# Fitting a nanobody to the loops and helix ends of a DUF3168 protein

How do you grip a surface where exposed backbone, greasy side chains and charges sit side by side? That is the problem posed by this site on a DUF3168 domain-containing protein from Lactobacillaceae. Covering nonpolar atoms usually pays, but burying a polar group without a partner has a cost.

Target sequence: MKTPDQELFDFFYKASLDLGYSTYDHLEMDDIPYPFVVVSDTQIVQDPNKTAIAANVSVTIDVWGNQKQRQTVSKMLNSLLQAARKLDTTTSYQWAIRNQASSPRIIGDTSTGSFLFHGILDVEMKLI

Starting nanobody: EVQLVESGGGLVQAGGSLRLSCVASGIGANVDNMAWYRQPPGNERDWVATIYDTGITYADSVKGRFTVSRDNAKNTLYLQMNSLEPEDTATYYCWDNDKKIWGQGTLVTVSS

Everything here is computed rather than measured, with effects on binding inferred from modelled complexes. Residues are numbered sequentially along each chain, not by an antibody scheme.

The nanobody's CDR2 loop meets the target at Leu17 to Tyr21, where a helix runs into a loop. CDR3 covers the target's Ser22, Tyr24, Met29, Ile32 and Pro33, while the framework reaches Pro33 to Pro35 and Lys68. Each step makes one substitution in the working design, the best so far, and is compared with it.

## Where CDR2 and CDR3 meet the target

Step 1. What's the verdict on Tyr52Ile in CDR2?

Result: Favourable, with binding predicted to improve. Tyrosine rests against the target's Leu17, whereas isoleucine reaches both Leu17 and Gly20, although the binder's Thr50 loses its own contact with Gly20. A compact, branched side chain may suit this helix end. Ile52 joins the working design.

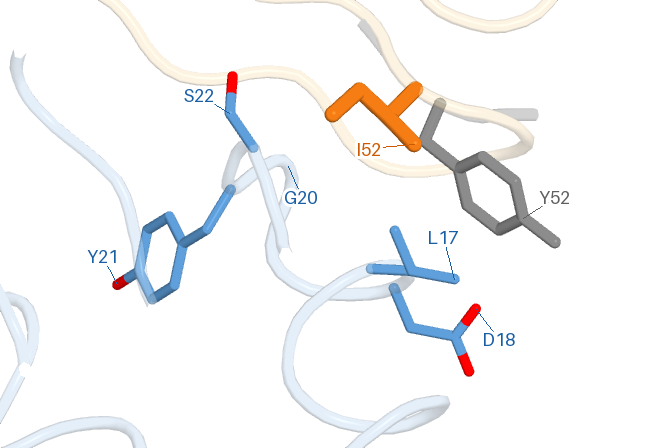
Tyr52Ile near Leu17, Gly20 and Tyr21, with the old side chain gray, the new one orange and target residues blue. In every panel, a dashed line is a polar contact in that particular model; only those that persist from model to model count as bonds in the text.

Step 2. Does Lys100Leu, in CDR3, loosen the binder's hold?

Result: No, the predicted hold becomes firmer. Both side chains lie against the target's Tyr24, Met29 and Ile32. Lysine probably uses its hydrocarbon stem here, and leucine can cover the same greasy patch without bringing a charge along. Leu100 is carried forward.

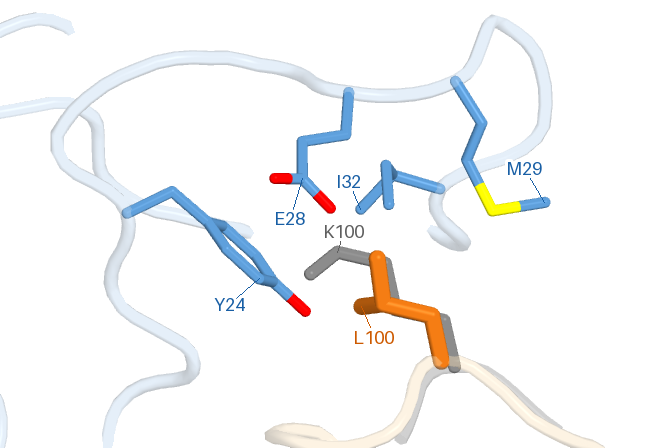
Lys100Leu among the target's Tyr24, Glu28, Met29 and Ile32.

Step 3. How does Thr50Ser in CDR2 affect the favourability of binding?

Result: It is essentially unaffected in the model. Threonine only grazes the target's Gly20 and Ser22, and serine grazes just Gly20, so the missing methyl group seems to matter little. The binder's Asp53 also comes near the like-charged Asp18 of the target. Thr50 stays.

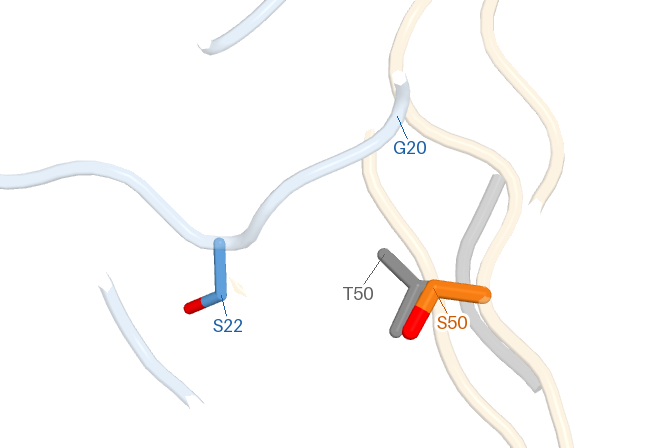
Thr50Ser beside the target's Gly20 and Ser22.

## Position 100 and the Tyr24 patch

Step 4. Before we order Leu100Ser, does it hurt binding?

Result: Yes, predicted binding suffers badly. Leucine's contacts with the target's Tyr24, Met29 and Ile32 give way to a complex too uncertain to interpret. Serine is presumably too short and polar to cover the patch.

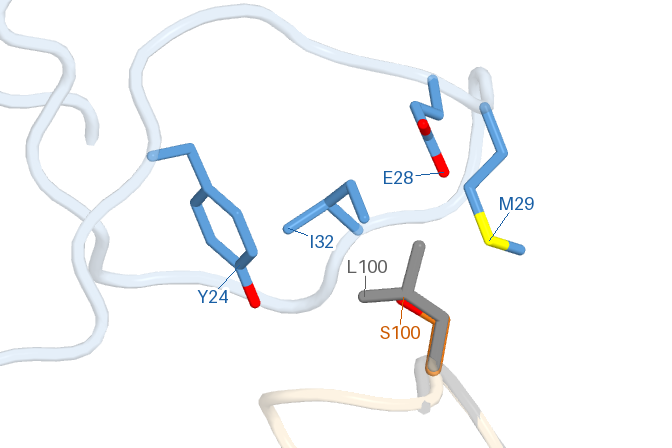
Leu100Ser laid onto the earlier pose, with the target's Tyr24, Met29 and Ile32.

Step 5. Which way does Leu100Phe shift affinity?

Result: Neither way, as predicted affinity is about unchanged. The ring keeps all three of leucine's partners and adds the target's Glu28. There appears to be room for a larger hydrophobic group, but no reward for it, so Leu100 remains.

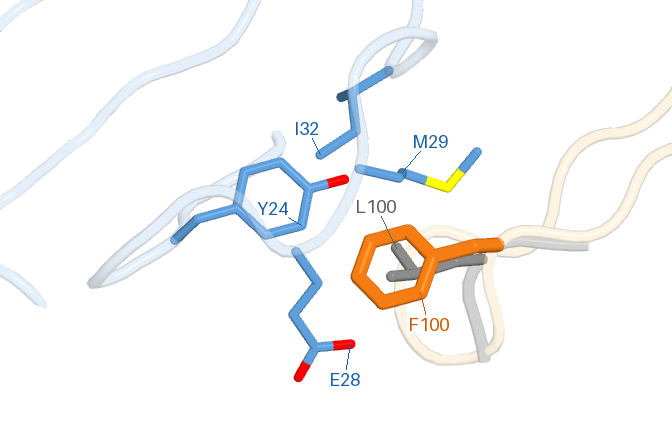
Leu100Phe with the target's Tyr24, Glu28, Met29 and Ile32.

Step 6. Is Leu100Asn a help, a hindrance or neither?

Result: A large hindrance, by prediction. The model no longer places the binder reliably. Asparagine resembles leucine in shape but offers an amide to the target's Tyr24, Met29 and Ile32, suggesting that nonpolar character matters as well as size.

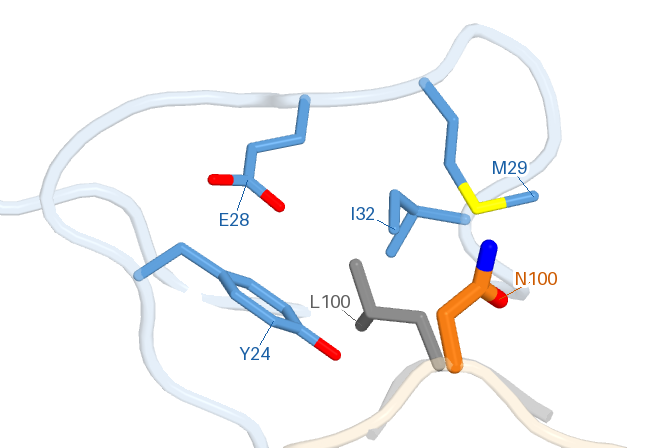
Leu100Asn overlaid on the earlier pose, near the target's Tyr24, Met29 and Ile32.

## Along the stretch from Leu17 to Tyr24

Step 7. What's the verdict on Gly55Leu in CDR2?

Result: Unfavourable, with much weaker binding predicted. Glycine skims the target from Leu17 to Gly20, and with leucine no dependable arrangement emerges. A branched, greasy group may sit poorly beside the target's Asp18 and nearby backbone, though no contacts confirm this.

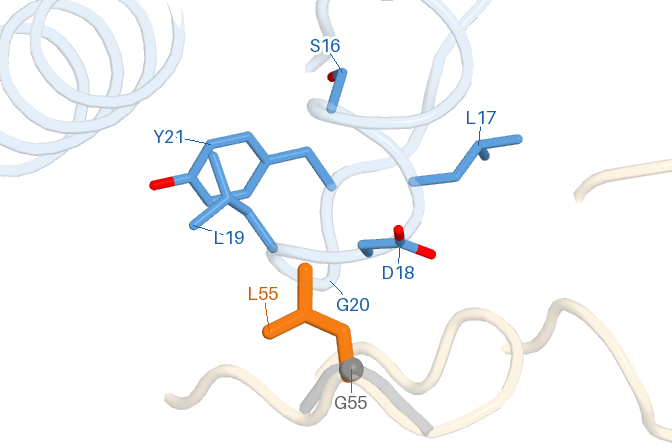
Gly55Leu laid onto the earlier pose, alongside target residues Ser16 to Tyr21.

Step 8. Does Asn97Ser in CDR3 weaken the hold?

Result: Yes, the modelled hold is greatly reduced. Asn97 hydrogen-bonds to the target's Ser22 and makes a backbone hydrogen bond with Tyr24, while the serine variant has no trustworthy placement. Serine can form hydrogen bonds too, but it may lack the reach to maintain this pairing.

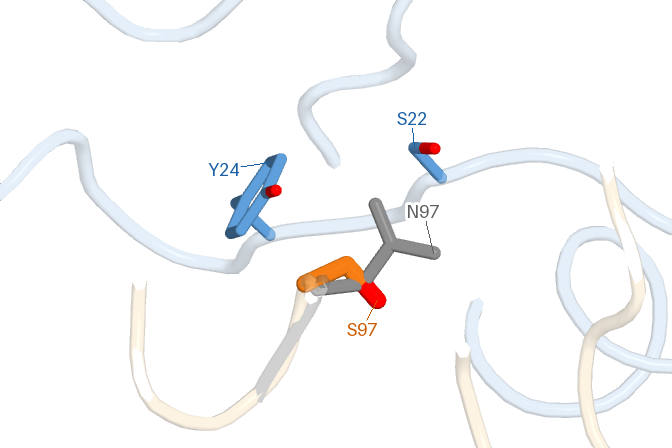
Asn97Ser superimposed on the earlier pose, with the target's Ser22 and Tyr24.

Step 9. What does Thr57Asn in CDR2 do to the favourability of binding?

Result: It goes down sharply in the prediction. Threonine hydrogen-bonds to the backbone of the target's Gly20 and nestles against Gly20 and Tyr21. Asparagine keeps the Tyr21 contact but bonds to the Leu19 backbone instead. The binder shifts, and its Asn97 loses the backbone bond to Tyr24, so a local mismatch may spread across the interface.

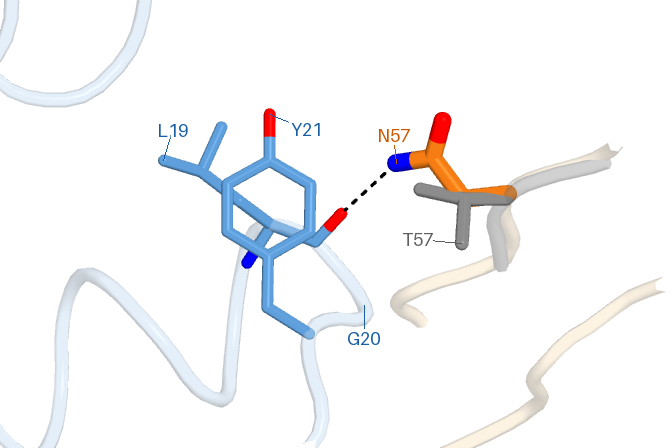
Thr57Asn against the target's Leu19, Gly20 and Tyr21.

Step 10. Before we order the reversion Ile52Tyr, does it hurt binding?

Result: No, it is predicted to be essentially neutral. Isoleucine by now contacts the target's Leu17, Gly20 and Tyr21, and tyrosine keeps only Leu17. Other binder residues may compensate: Thr50 regains Gly20, Thr57 bonds to the Leu19 backbone, and Asn97 adds a bond to Tyr24. Ile52 stays, but its advantage from step 1 looks less certain with Leu100 present.

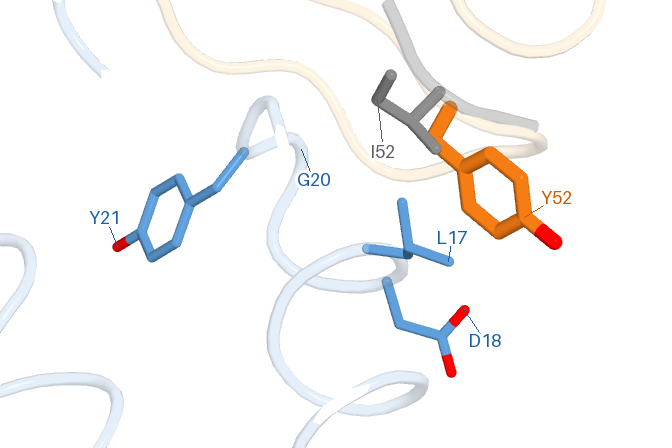
Ile52Tyr near the target's Leu17, Asp18, Gly20 and Tyr21.

## The CDR3 contacts and position 50

Step 11. In which direction does Leu100Val move affinity?

Result: Downward, with a steep drop expected. Valine still touches the target's Ile32 but loses Tyr24 and Met29, and an extra hydrogen bond from the binder's Asn97 to Tyr24 does not make up for it. Being hydrophobic is apparently not enough without the length to span the patch.

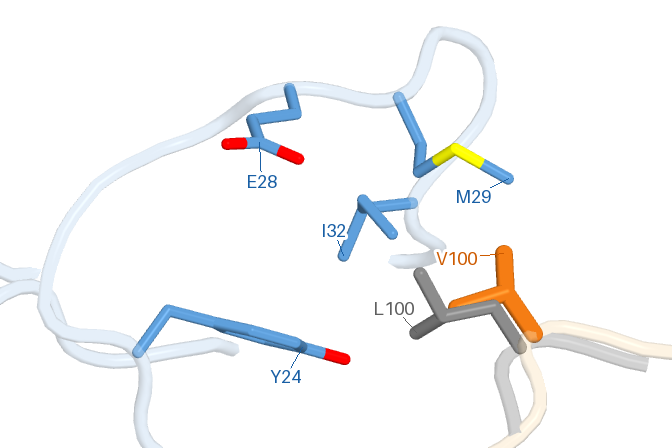
Leu100Val facing the target's Tyr24, Met29 and Ile32.

Step 12. Does Thr50Arg help, hinder or do neither?

Result: It is predicted to hinder severely. Threonine makes only glancing contact with the target's Gly20 and Ser22, yet arginine leaves the docking unresolved. Light contact need not mean spare room, and a long, charged side chain may not fit.

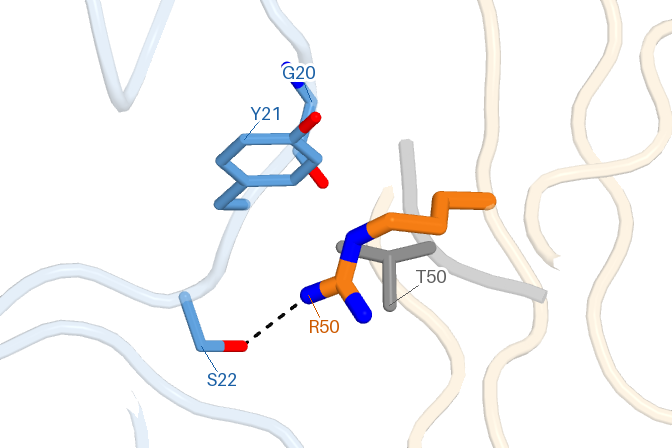
Thr50Arg beside the target's Gly20, Tyr21 and Ser22.

Step 13. What's the verdict on Trp95Val in CDR3?

Result: Unfavourable, with a large predicted loss of binding. Tryptophan lies against the target's Pro33, and the valine variant yields no credible complex. Aromatic faces pair well with proline rings, and valine probably cannot replace that surface or support the loop in the same way.

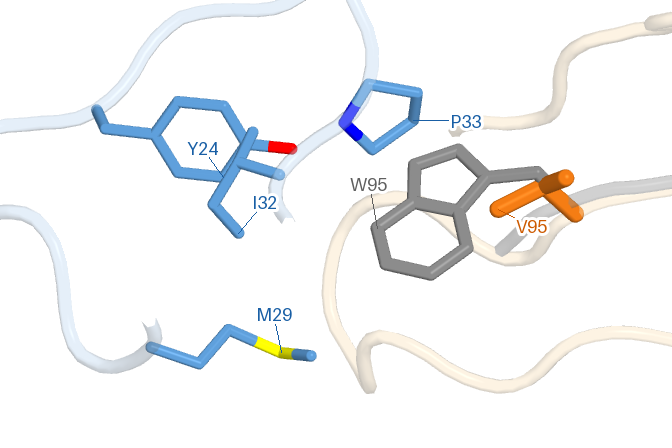
Trp95Val laid onto the earlier pose, with the target's Tyr24, Met29, Ile32 and Pro33.

Step 14. Does Thr50Ile reduce the binder's hold?

Result: Yes, the predicted hold falls a long way. Threonine's light touch on the target's Gly20 and Ser22 gives way to an uncertain placement. Isoleucine is branched like threonine, but larger and without a hydroxyl. Since serine is tolerated and arginine is not, the position seems to prefer something small and perhaps polar.

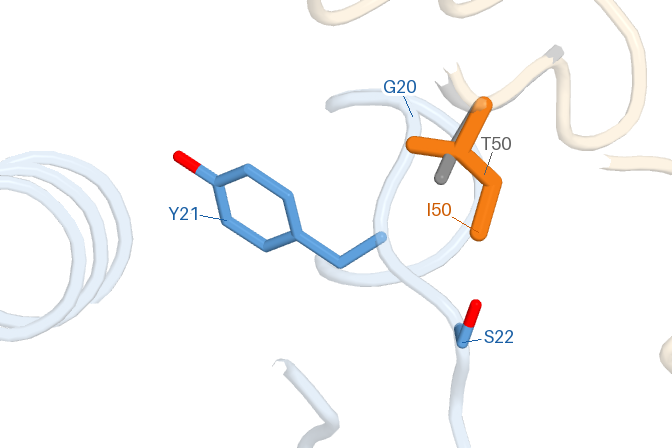
Thr50Ile near the target's Gly20, Tyr21 and Ser22.

## CDR2 at the helix end

Step 15. How does the favourability of binding respond to Thr57Leu?

Result: It goes down heavily in the model, which cannot settle on a bound position. Leucine has no hydroxyl to make threonine's bond to the target's Gly20 backbone, and it brings more bulk toward Tyr21. Together with the asparagine result, this suggests that both short reach and hydrogen bonding matter.

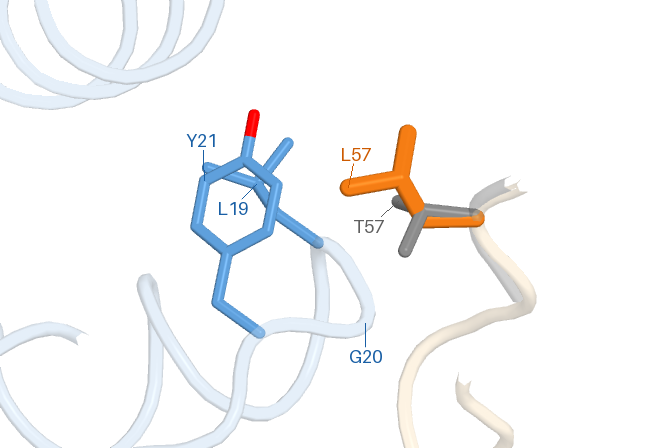
Thr57Leu overlaid on the earlier pose, by the target's Leu19, Gly20 and Tyr21.

Step 16. Before we order Ile52Leu, does it hurt binding?

Result: Yes, binding is predicted to suffer greatly. Leucine keeps the target's Leu17 and Gly20 but loses Tyr21, while the binder's Thr54 and Asn97 gain hydrogen bonds to Asp18 and Tyr24, respectively. Tyrosine also misses Tyr21 and is tolerated, so the contacts do not explain this drop.

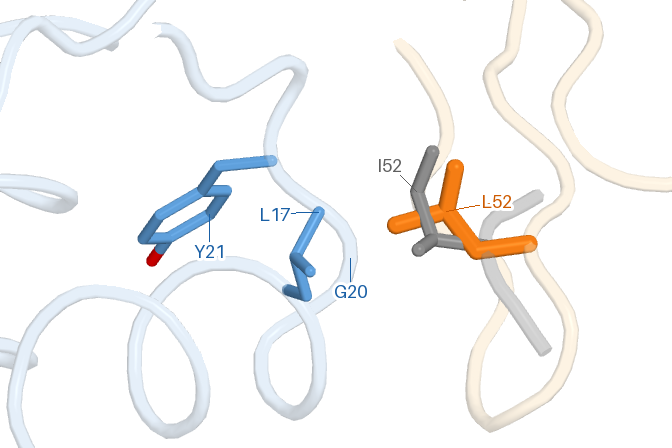
Ile52Leu with the target's Leu17, Gly20 and Tyr21.

Step 17. Which way does Ile56Leu push affinity?

Result: Neither way, with little change expected. Both side chains only brush the target's Leu19 and Gly20, which suggests a peripheral role. The binder's Thr57 loses its bond to the Gly20 backbone without an evident penalty, so that bond alone cannot account for threonine's value. Ile56 stays.

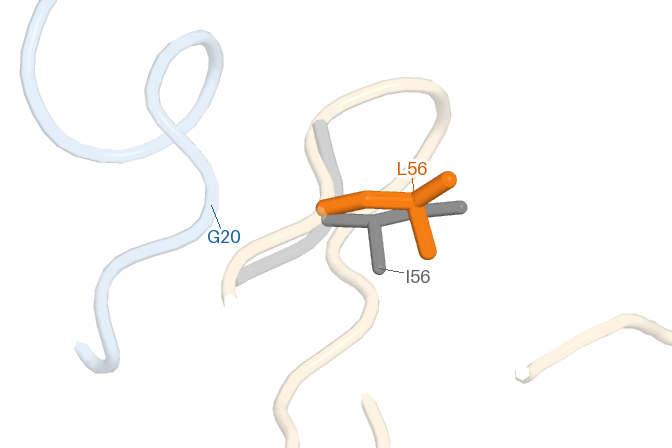
Ile56Leu next to the target's Gly20.

Step 18. Is Gly55Arg a help, a hindrance or neither?

Result: A help, according to the prediction. Where glycine only skims the surface, arginine lies against the target's Asp18, Leu19 and Gly20. Its flexible stem may follow the helix end better than branched leucine, and its charge may suit Asp18, although no salt bridge appears. Arg55 joins the working design.

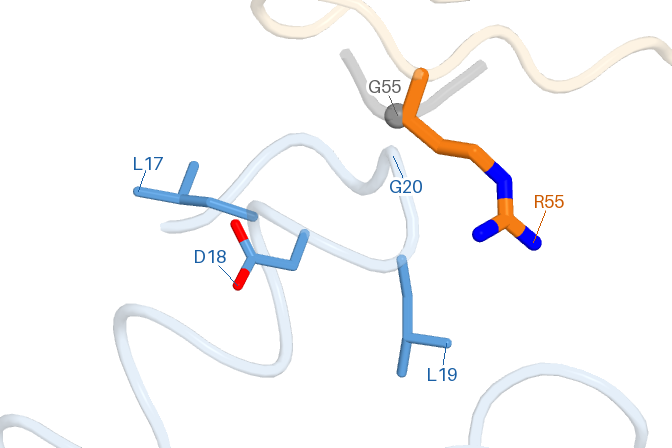
Gly55Arg along the target's Leu17, Asp18, Leu19 and Gly20.

## The assembled interface

The best design combines Tyr52Ile, Lys100Leu and Gly55Arg. It is predicted to bind far better than the starting nanobody, and its interface is modelled with confidence.

Best design: EVQLVESGGGLVQAGGSLRLSCVASGIGANVDNMAWYRQPPGNERDWVATIIDTRITYADSVKGRFTVSRDNAKNTLYLQMNSLEPEDTATYYCWDNDKLIWGQGTLVTVSS

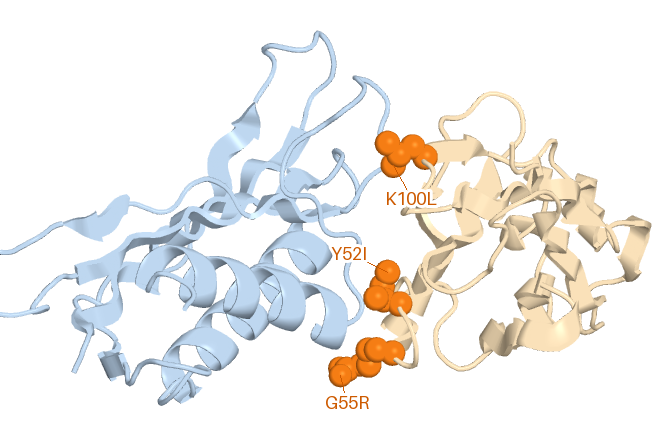
The whole complex, with the target pale blue, the binder pale orange and the side chains that differ from the start as orange spheres.

## What this target wants from a binder

In CDR3, the predictions favor a long hydrophobic side chain at binder position 100, either leucine or phenylalanine, to cover the target's Tyr24 and Met29. They also favor keeping Trp95 against the target's Pro33, and Asn97 bonded to its Ser22 and Tyr24.

In CDR2, they favor threonine at 57 against the target's Gly20 and Tyr21, a small threonine or serine at 50, and arginine at 55 beside the target's Asp18. Isoleucine suits 52, though its edge over tyrosine is uncertain, and 56 accepts isoleucine or leucine.

The framework contacts persist but are untested. The binder's Tyr37 bonds to the backbone of Pro33 and Tyr34, Trp47 meets Pro35, Trp102 meets Pro33, and Asp46 forms a salt bridge with the target's Lys68.

The predictions argue against short side chains at 100, shrinking 95 or 97, enlarging 50 or 57, and leucine at 52 or 55. On this surface they favor matching each side chain's reach and shape as well as its polarity.